# Reading a minibinder interface on dUTP diphosphatase

The surface this binder covers on dUTP diphosphatase from Priestia megaterium is a patch of helices and loops, where acidic side chains lie among hydrophobic residues and glycines. A 72-residue minibinder lays its first helix across the patch, with its second helix reaching in alongside.

Target sequence: MQLKELFEIQAGLDIHILKNHPLLESEEEYSRLKKKHVALLVELGEMMNEWRKFKFWSNDQEPRIKNPCKTCEGEGVVSFYEHDKYLEKKCDDCEGTGERNYLLEELVDCLHFVLSIGLEHEFHKDVELLEIEPITSHIAGKDYDIDTQYILLSQTDWDIYETGHGGYYLEGLELFLGMCEMFGFDWDEVEQAYMIKNKINHQRQLNGY

Starting binder: MKGLTKREKIILAVYEAEVLRAERRLKEGLIDLAYNNDSIDLEKLRKIFENFEDDLEKAFEKFVERMEEHNQ

Every structure and outcome here comes from computation, and no affinity has been measured. Each candidate is compared with the parent, the best design up to that point. Substitutions always refer to the binder.

## R7H/K9T/R21D/R66V

Is R7H/K9T/R21D/R66V predicted to be better, worse or tied with the parent?

Result: Far worse, with no reliable bound structure.

In the parent, binder Arg7, Arg21 and Arg66 form salt bridges with target Asp126, Glu174 and Glu131, respectively, while Lys9 has no steady partner. The candidate gives up these positive charges and puts an aspartate near acidic residues. Lost attraction and added repulsion are plausible causes, but no single substitution can be blamed.

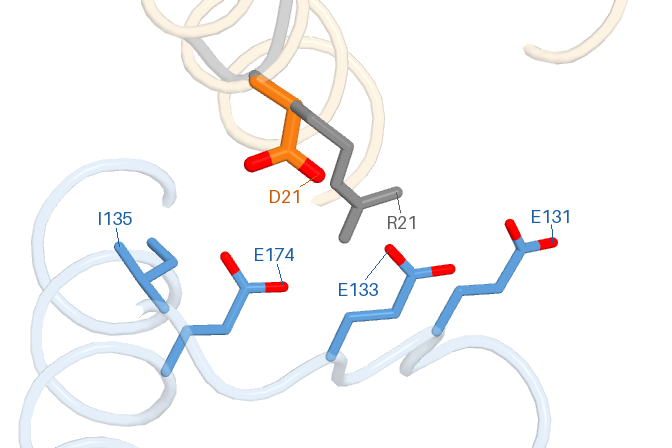
R21D is laid onto the parent's pose near target Glu131 and Glu174, with the old side chain gray, the new one orange and target residues blue. Each close-up shows one of several predicted models, with close polar atoms joined by dashes; a bond that most other predictions lack is treated as absent in the text.

## R7Q

Would you expect R7Q to be beneficial, detrimental or neutral?

Result: Strongly detrimental in the prediction.

Binder Arg7, on the first helix, rests against target Asp126 and pairs with its charge. Glutamine can hydrogen-bond but cannot make a salt bridge, and the candidate finds no dependable placement. This suggests that polarity alone is a poor replacement here.

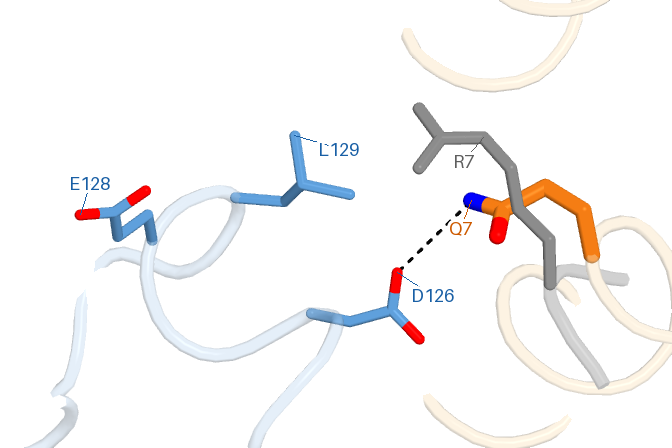
R7Q is shown beside target Asp126, Glu128 and Leu129.

## R66Y

Should you worry that R66Y might wreck binding?

Result: No, predicted binding stays about the same, and the parent is kept.

On the binder's second helix, Arg66 forms a salt bridge with target Glu131. Tyrosine hydrogen-bonds to that glutamate instead and leans on target Leu129. The new contacts may make up for the lost charge.

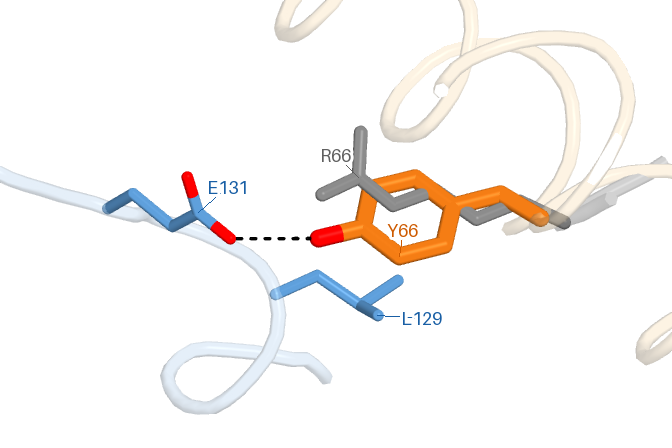
R66Y is shown with target Leu129 and Glu131.

## R24K

Does R24K compromise binding relative to the parent?

Result: Yes, severely, according to the prediction.

Binder Arg24, farther along the first helix, lies against target Ile135 and forms a salt bridge with Glu171. Lysine keeps the charge, yet no convincing complex emerges. Arginine's longer reach and broad, flat guanidinium group may be what lets it serve both partners.

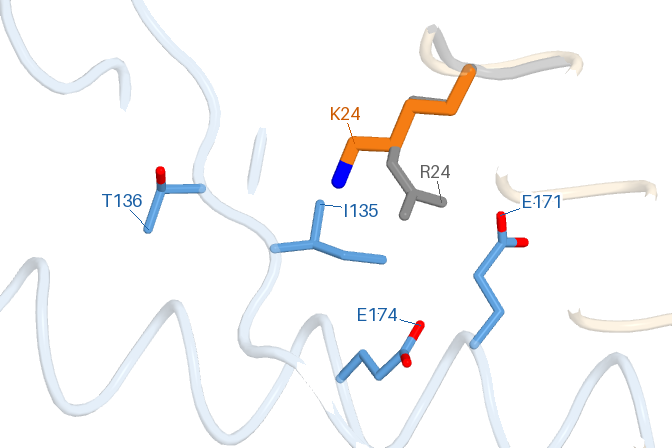
R24K is laid onto the parent's pose near target Ile135, Glu171 and Glu174.

## R7N

How is R7N predicted to rank: better, worse or a tie?

Result: Much worse.

Asparagine is short and neutral, so it cannot reproduce the salt bridge from binder Arg7 to target Asp126. As with glutamine, the binder's position becomes uncertain, which again points to a role for the charge.

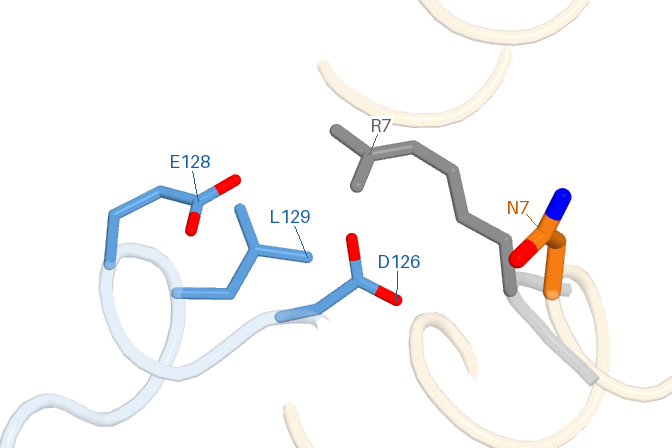
R7N is laid onto the parent's pose beside target Asp126, Glu128 and Leu129.

## K6R/I10M/L20F/R24K

Which label fits K6R/I10M/L20F/R24K: beneficial, detrimental or neutral?

Result: Highly detrimental to predicted binding, leaving no trustworthy pose.

In the parent, binder Lys6 pairs with target Glu122, Ile10 sits against Phe123 and Asp126, and Leu20 covers Gly167, Tyr168 and Glu171. Each replacement keeps the broad chemical class but alters shape. R24K already causes a large drop alone, so this candidate says little about the other substitutions.

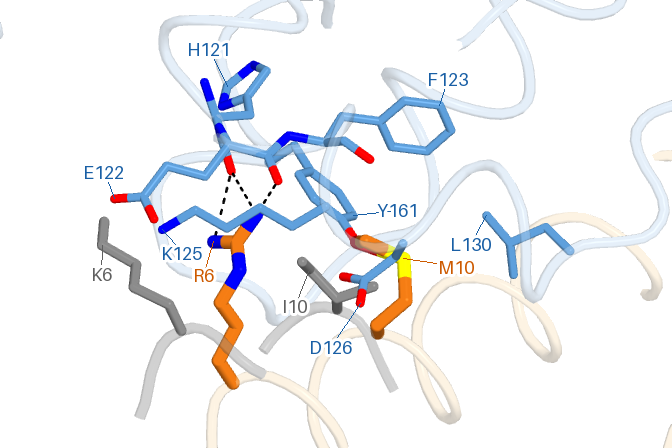
K6R and I10M are shown near target Glu122, Phe123, Lys125 and Asp126.

## V14L

Is there reason to fear that V14L will harm binding?

Result: Yes, binding is predicted to worsen sharply.

Binder Val14, in the middle of the first helix, touches target Leu129. Leucine is also hydrophobic, but it is larger and branches farther from the backbone. The complex can no longer be modelled with confidence, perhaps because the extra bulk keeps the helix from seating.

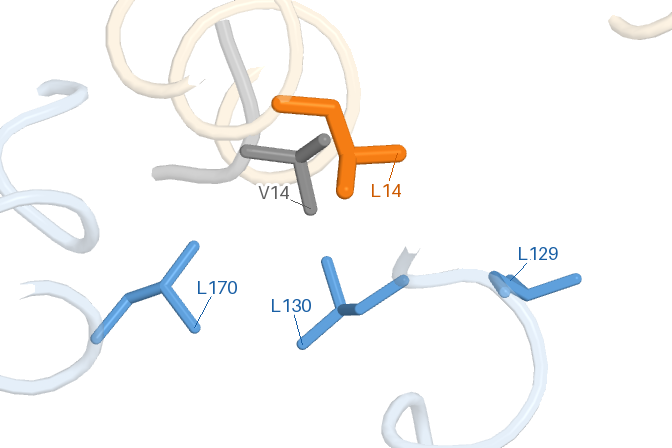
V14L is shown among target Leu129, Leu130 and Leu170.

## L20V

Is binding compromised by L20V?

Result: Yes, the predicted loss is large, and no clear binding position remains.

Binder Leu20 lies over target Gly167, Tyr168 and Glu171. Glycine has no side chain, so a partner must reach in to meet its backbone. Valine probably falls short, and it also favors helices less than leucine does.

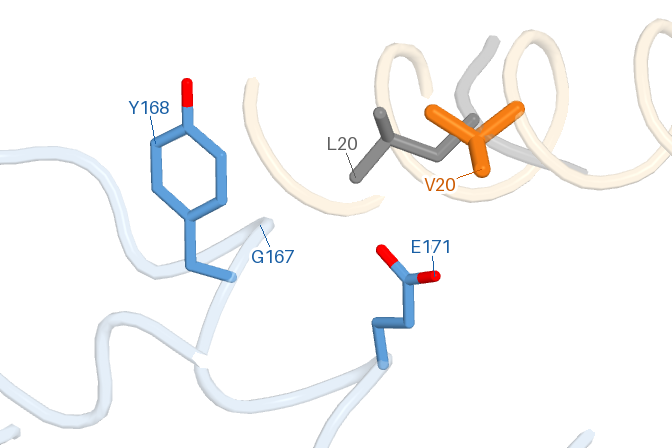
L20V is shown facing target Gly167, Tyr168 and Glu171.

## A13Y/L20V/R21K/R24V

Would you tag A13Y/L20V/R21K/R24V as better, worse or tied?

Result: Far worse by prediction, without a credible complex.

Binder Ala13 fits against target Phe123 and Gly166, where tyrosine may lack room. Arg21 hydrogen-bonds to the backbone of target Glu131 while pairing with Glu174, a double role that lysine might not manage. The candidate also loses the Arg24 salt bridge and includes L20V, which is damaging alone, so the effects cannot be separated.

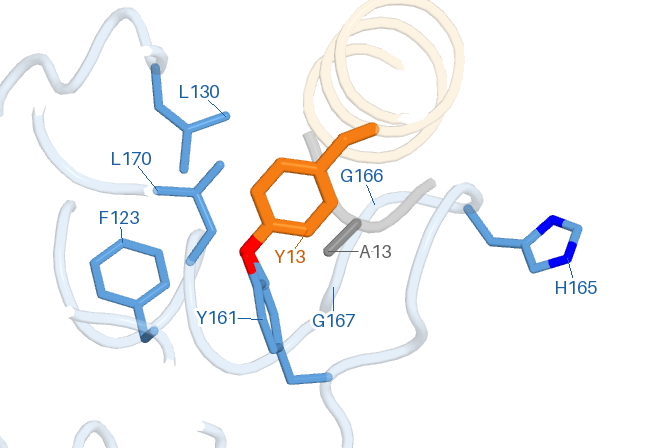
A13Y is shown near target Phe123, Gly166 and Leu170.

## R24M

Is R24M likely to be beneficial, detrimental or neutral?

Result: Very detrimental in the model, which cannot place the binder reliably.

Methionine could in principle mimic the way binder Arg24 rests on target Ile135, but it offers no charge to Glu171. Together with R24K, this suggests that neither a greasy chain nor a positive tip is sufficient without arginine's particular geometry.

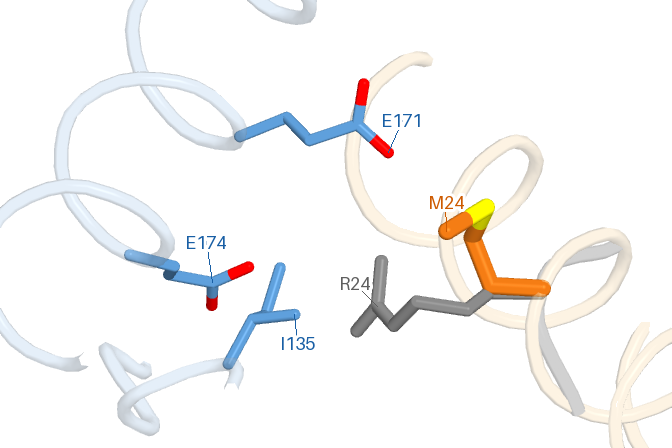
R24M is laid onto the parent's pose near target Ile135, Glu171 and Glu174.

## E16Q

Should E16Q raise concern about binding?

Result: No, it is predicted to enhance binding, and this candidate becomes the parent.

Binder Glu16, on the first helix, only grazes target His165 and Gly167. Gln16 settles against His165 and hydrogen-bonds to the backbone of Gly166 and Gly167. The side chains are nearly the same size, but the amide can donate hydrogen bonds as well as accept them. That ability, and perhaps shedding a negative charge near an acidic surface, would explain the gain.

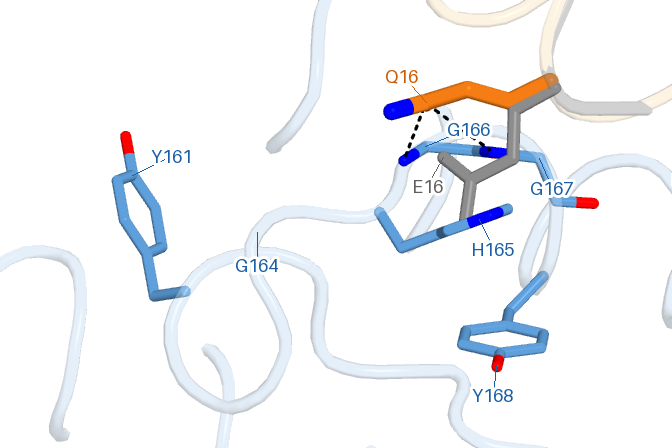
E16Q is shown beside target His165, Gly166 and Gly167.

## R7I

Does R7I weaken binding compared with the new parent?

Result: Yes, the prediction is far worse.

In this parent, binder Arg7 forms salt bridges with both target Asp126 and Glu128. Isoleucine offers only hydrocarbon to these carboxylates, and the modelled complex becomes unreliable. A hydrophobic side chain seems no better suited here than the neutral amides.

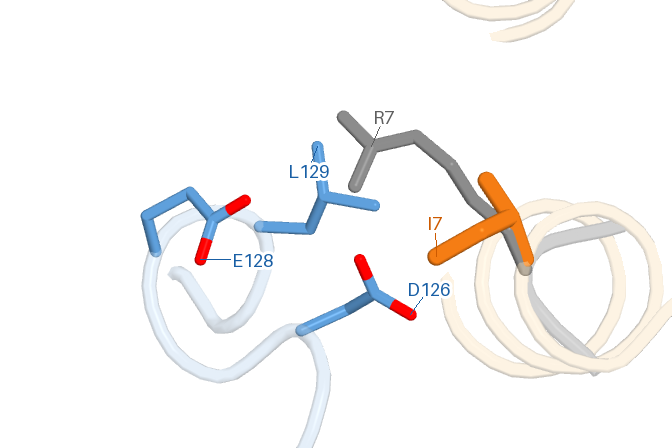
R7I is laid onto the parent's pose beside target Asp126, Glu128 and Leu129.

## K9F

Where does the prediction put K9F: better, worse or level?

Result: Better, so K9F joins E16Q in the parent.

Binder Lys9, early in the first helix, makes no consistent contact. Phe9 packs against target Phe123, Ile160 and Gly166, probably covering hydrophobic surface that lysine leaves unused. Nearby, binder Gln16 gains a hydrogen bond to target His165, and Val14 shifts from target Leu129 to Leu130. Binder Lys6 also comes close to the like charge of target Lys125.

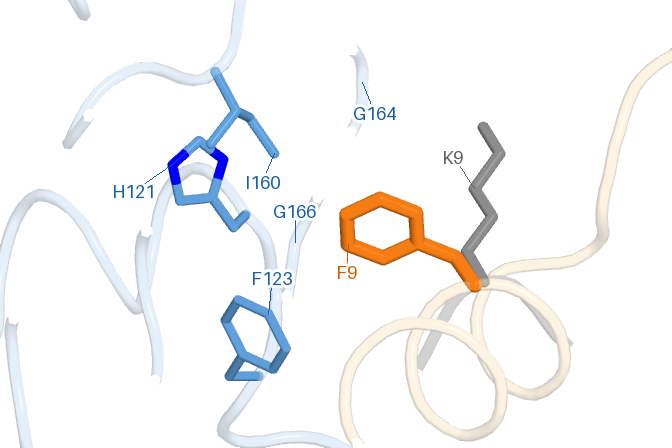
K9F is shown with target Phe123, Ile160 and Gly166.

## F9L/Q16N/A17P/R24K

How would you label F9L/Q16N/A17P/R24K: beneficial, detrimental or neutral?

Result: Severely detrimental as computed, with no dependable binding arrangement.

Leucine removes the ring at binder position 9, and asparagine shortens the amide that reaches the target's glycines. Proline replaces Ala17, which touches target Leu170, and is likely to disturb the helix. With R24K also present, none of these explanations is tested separately.

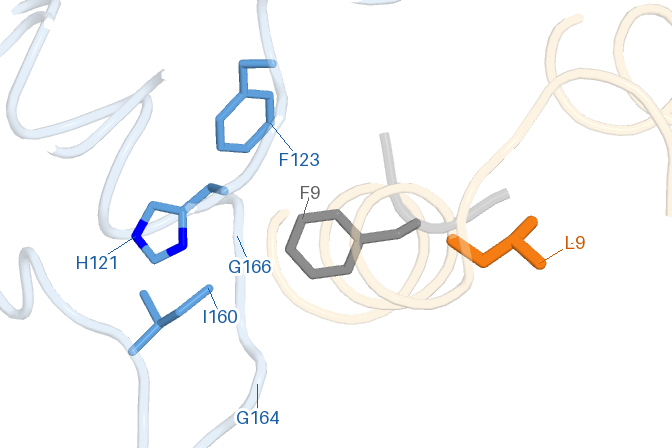
F9L is laid onto the parent's pose near target Phe123, Ile160 and Gly166.

## K6V/R7K/E18A/D38E

Might K6V/R7K/E18A/D38E spoil binding?

Result: No, predicted binding improves, and all these substitutions pass into the parent.

Binder Val6 gives up the salt bridge to target Glu122, but packs against Glu122 and Lys125 without the charge repulsion from the latter. Lys7 keeps the salt bridge to target Asp126, though it loses arginine's packing on Asp126 and Leu129. Ala18 removes a negative charge near target Glu131, and loop position 38 has no steady target contact either way.

Binder Val14 now also touches target Glu131, while Gln16 loses its hydrogen bond to His165. Relief of like-charge repulsion is a reasonable explanation for the gain, but the credit belongs to the combination.

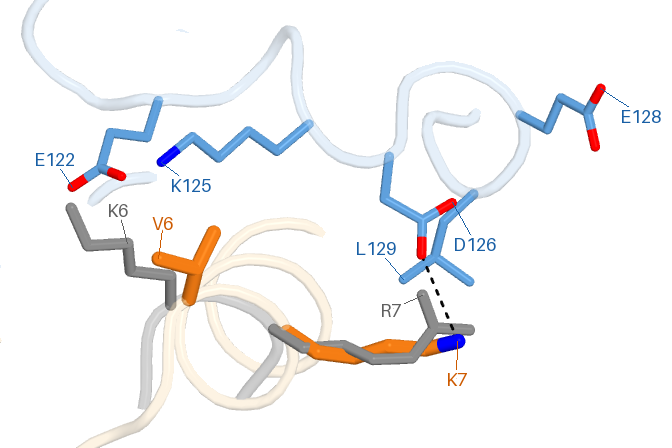
K6V and R7K are shown near target Glu122, Lys125, Asp126 and Leu129.

## M1S/K7N/F9M/Q16H

Does M1S/K7N/F9M/Q16H compromise binding relative to the parent?

Result: Yes, it is predicted to bind less well, so the parent stays.

Binder position 1 remains out of steady contact. Asn7 hydrogen-bonds to target Asp126 in place of the salt bridge, so this background can hold a pose without that charge. Met9 touches target His165 but abandons Phe123, Ile160 and Gly166. His16 packs on target His165, Gly167 and Tyr168, losing the hydrogen bond to the Gly166 backbone.

Binder Leu12 gains contact with target His165, while Leu20 leaves His165 and Gly167, and Val14 leaves Glu131. Any of these losses could contribute.

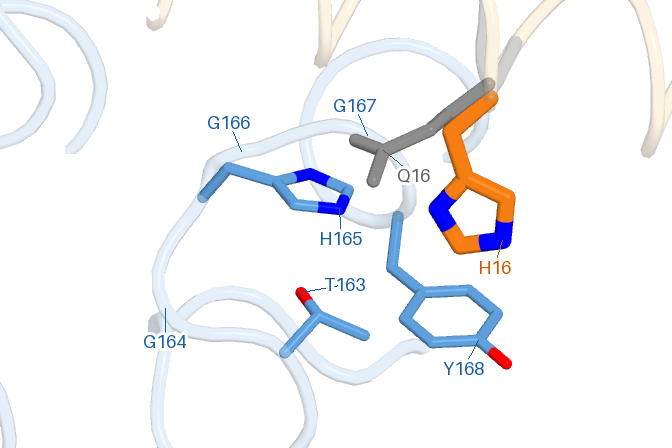
Q16H is shown beside target His165, Gly166, Gly167 and Tyr168.

## What this target favors

The best design carries K6V/R7K/K9F/E16Q/E18A/D38E and is predicted to be far better than the starting binder, with a confidently modelled interface.

Final binder: MKGLTVKEFIILAVYQAAVLRAERRLKEGLIDLAYNNESIDLEKLRKIFENFEDDLEKAFEKFVERMEEHNQ

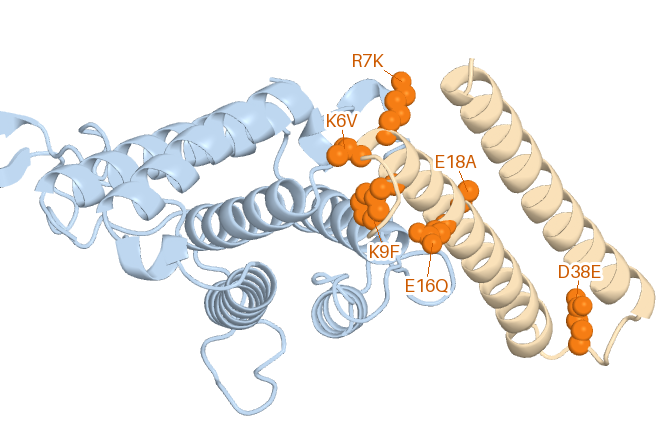
The final complex shows the target in pale blue and the binder in pale orange, with side chains that differ from the start as orange spheres.

The predictions favor a first helix that meets the target's acids with positive charges. Binder position 7 does best with arginine or lysine facing target Asp126, and position 24 wants arginine specifically for Glu171 and Ile135. Arg21 pairs with target Glu174 throughout, although it is never changed alone. On the second helix, Lys62 and Arg66 pair with target Glu131, and tyrosine serves about equally at 66.

Between the charges, the models reward close fit: phenylalanine at binder position 9 against target Phe123 and Ile160, glutamine at 16 for the backbone at Gly166, compact valine at 14, and leucine at 20 over Gly167 and Tyr168. Ile10, Ile11, Ala13 and Ala17 complete the binder's packed face.

The predictions argue against neutralizing position 7, replacing Arg24, enlarging Val14 or shortening Leu20. More tentatively, they also favor avoiding like charges at binder positions 6 and 18, opposite target Lys125 and Glu131.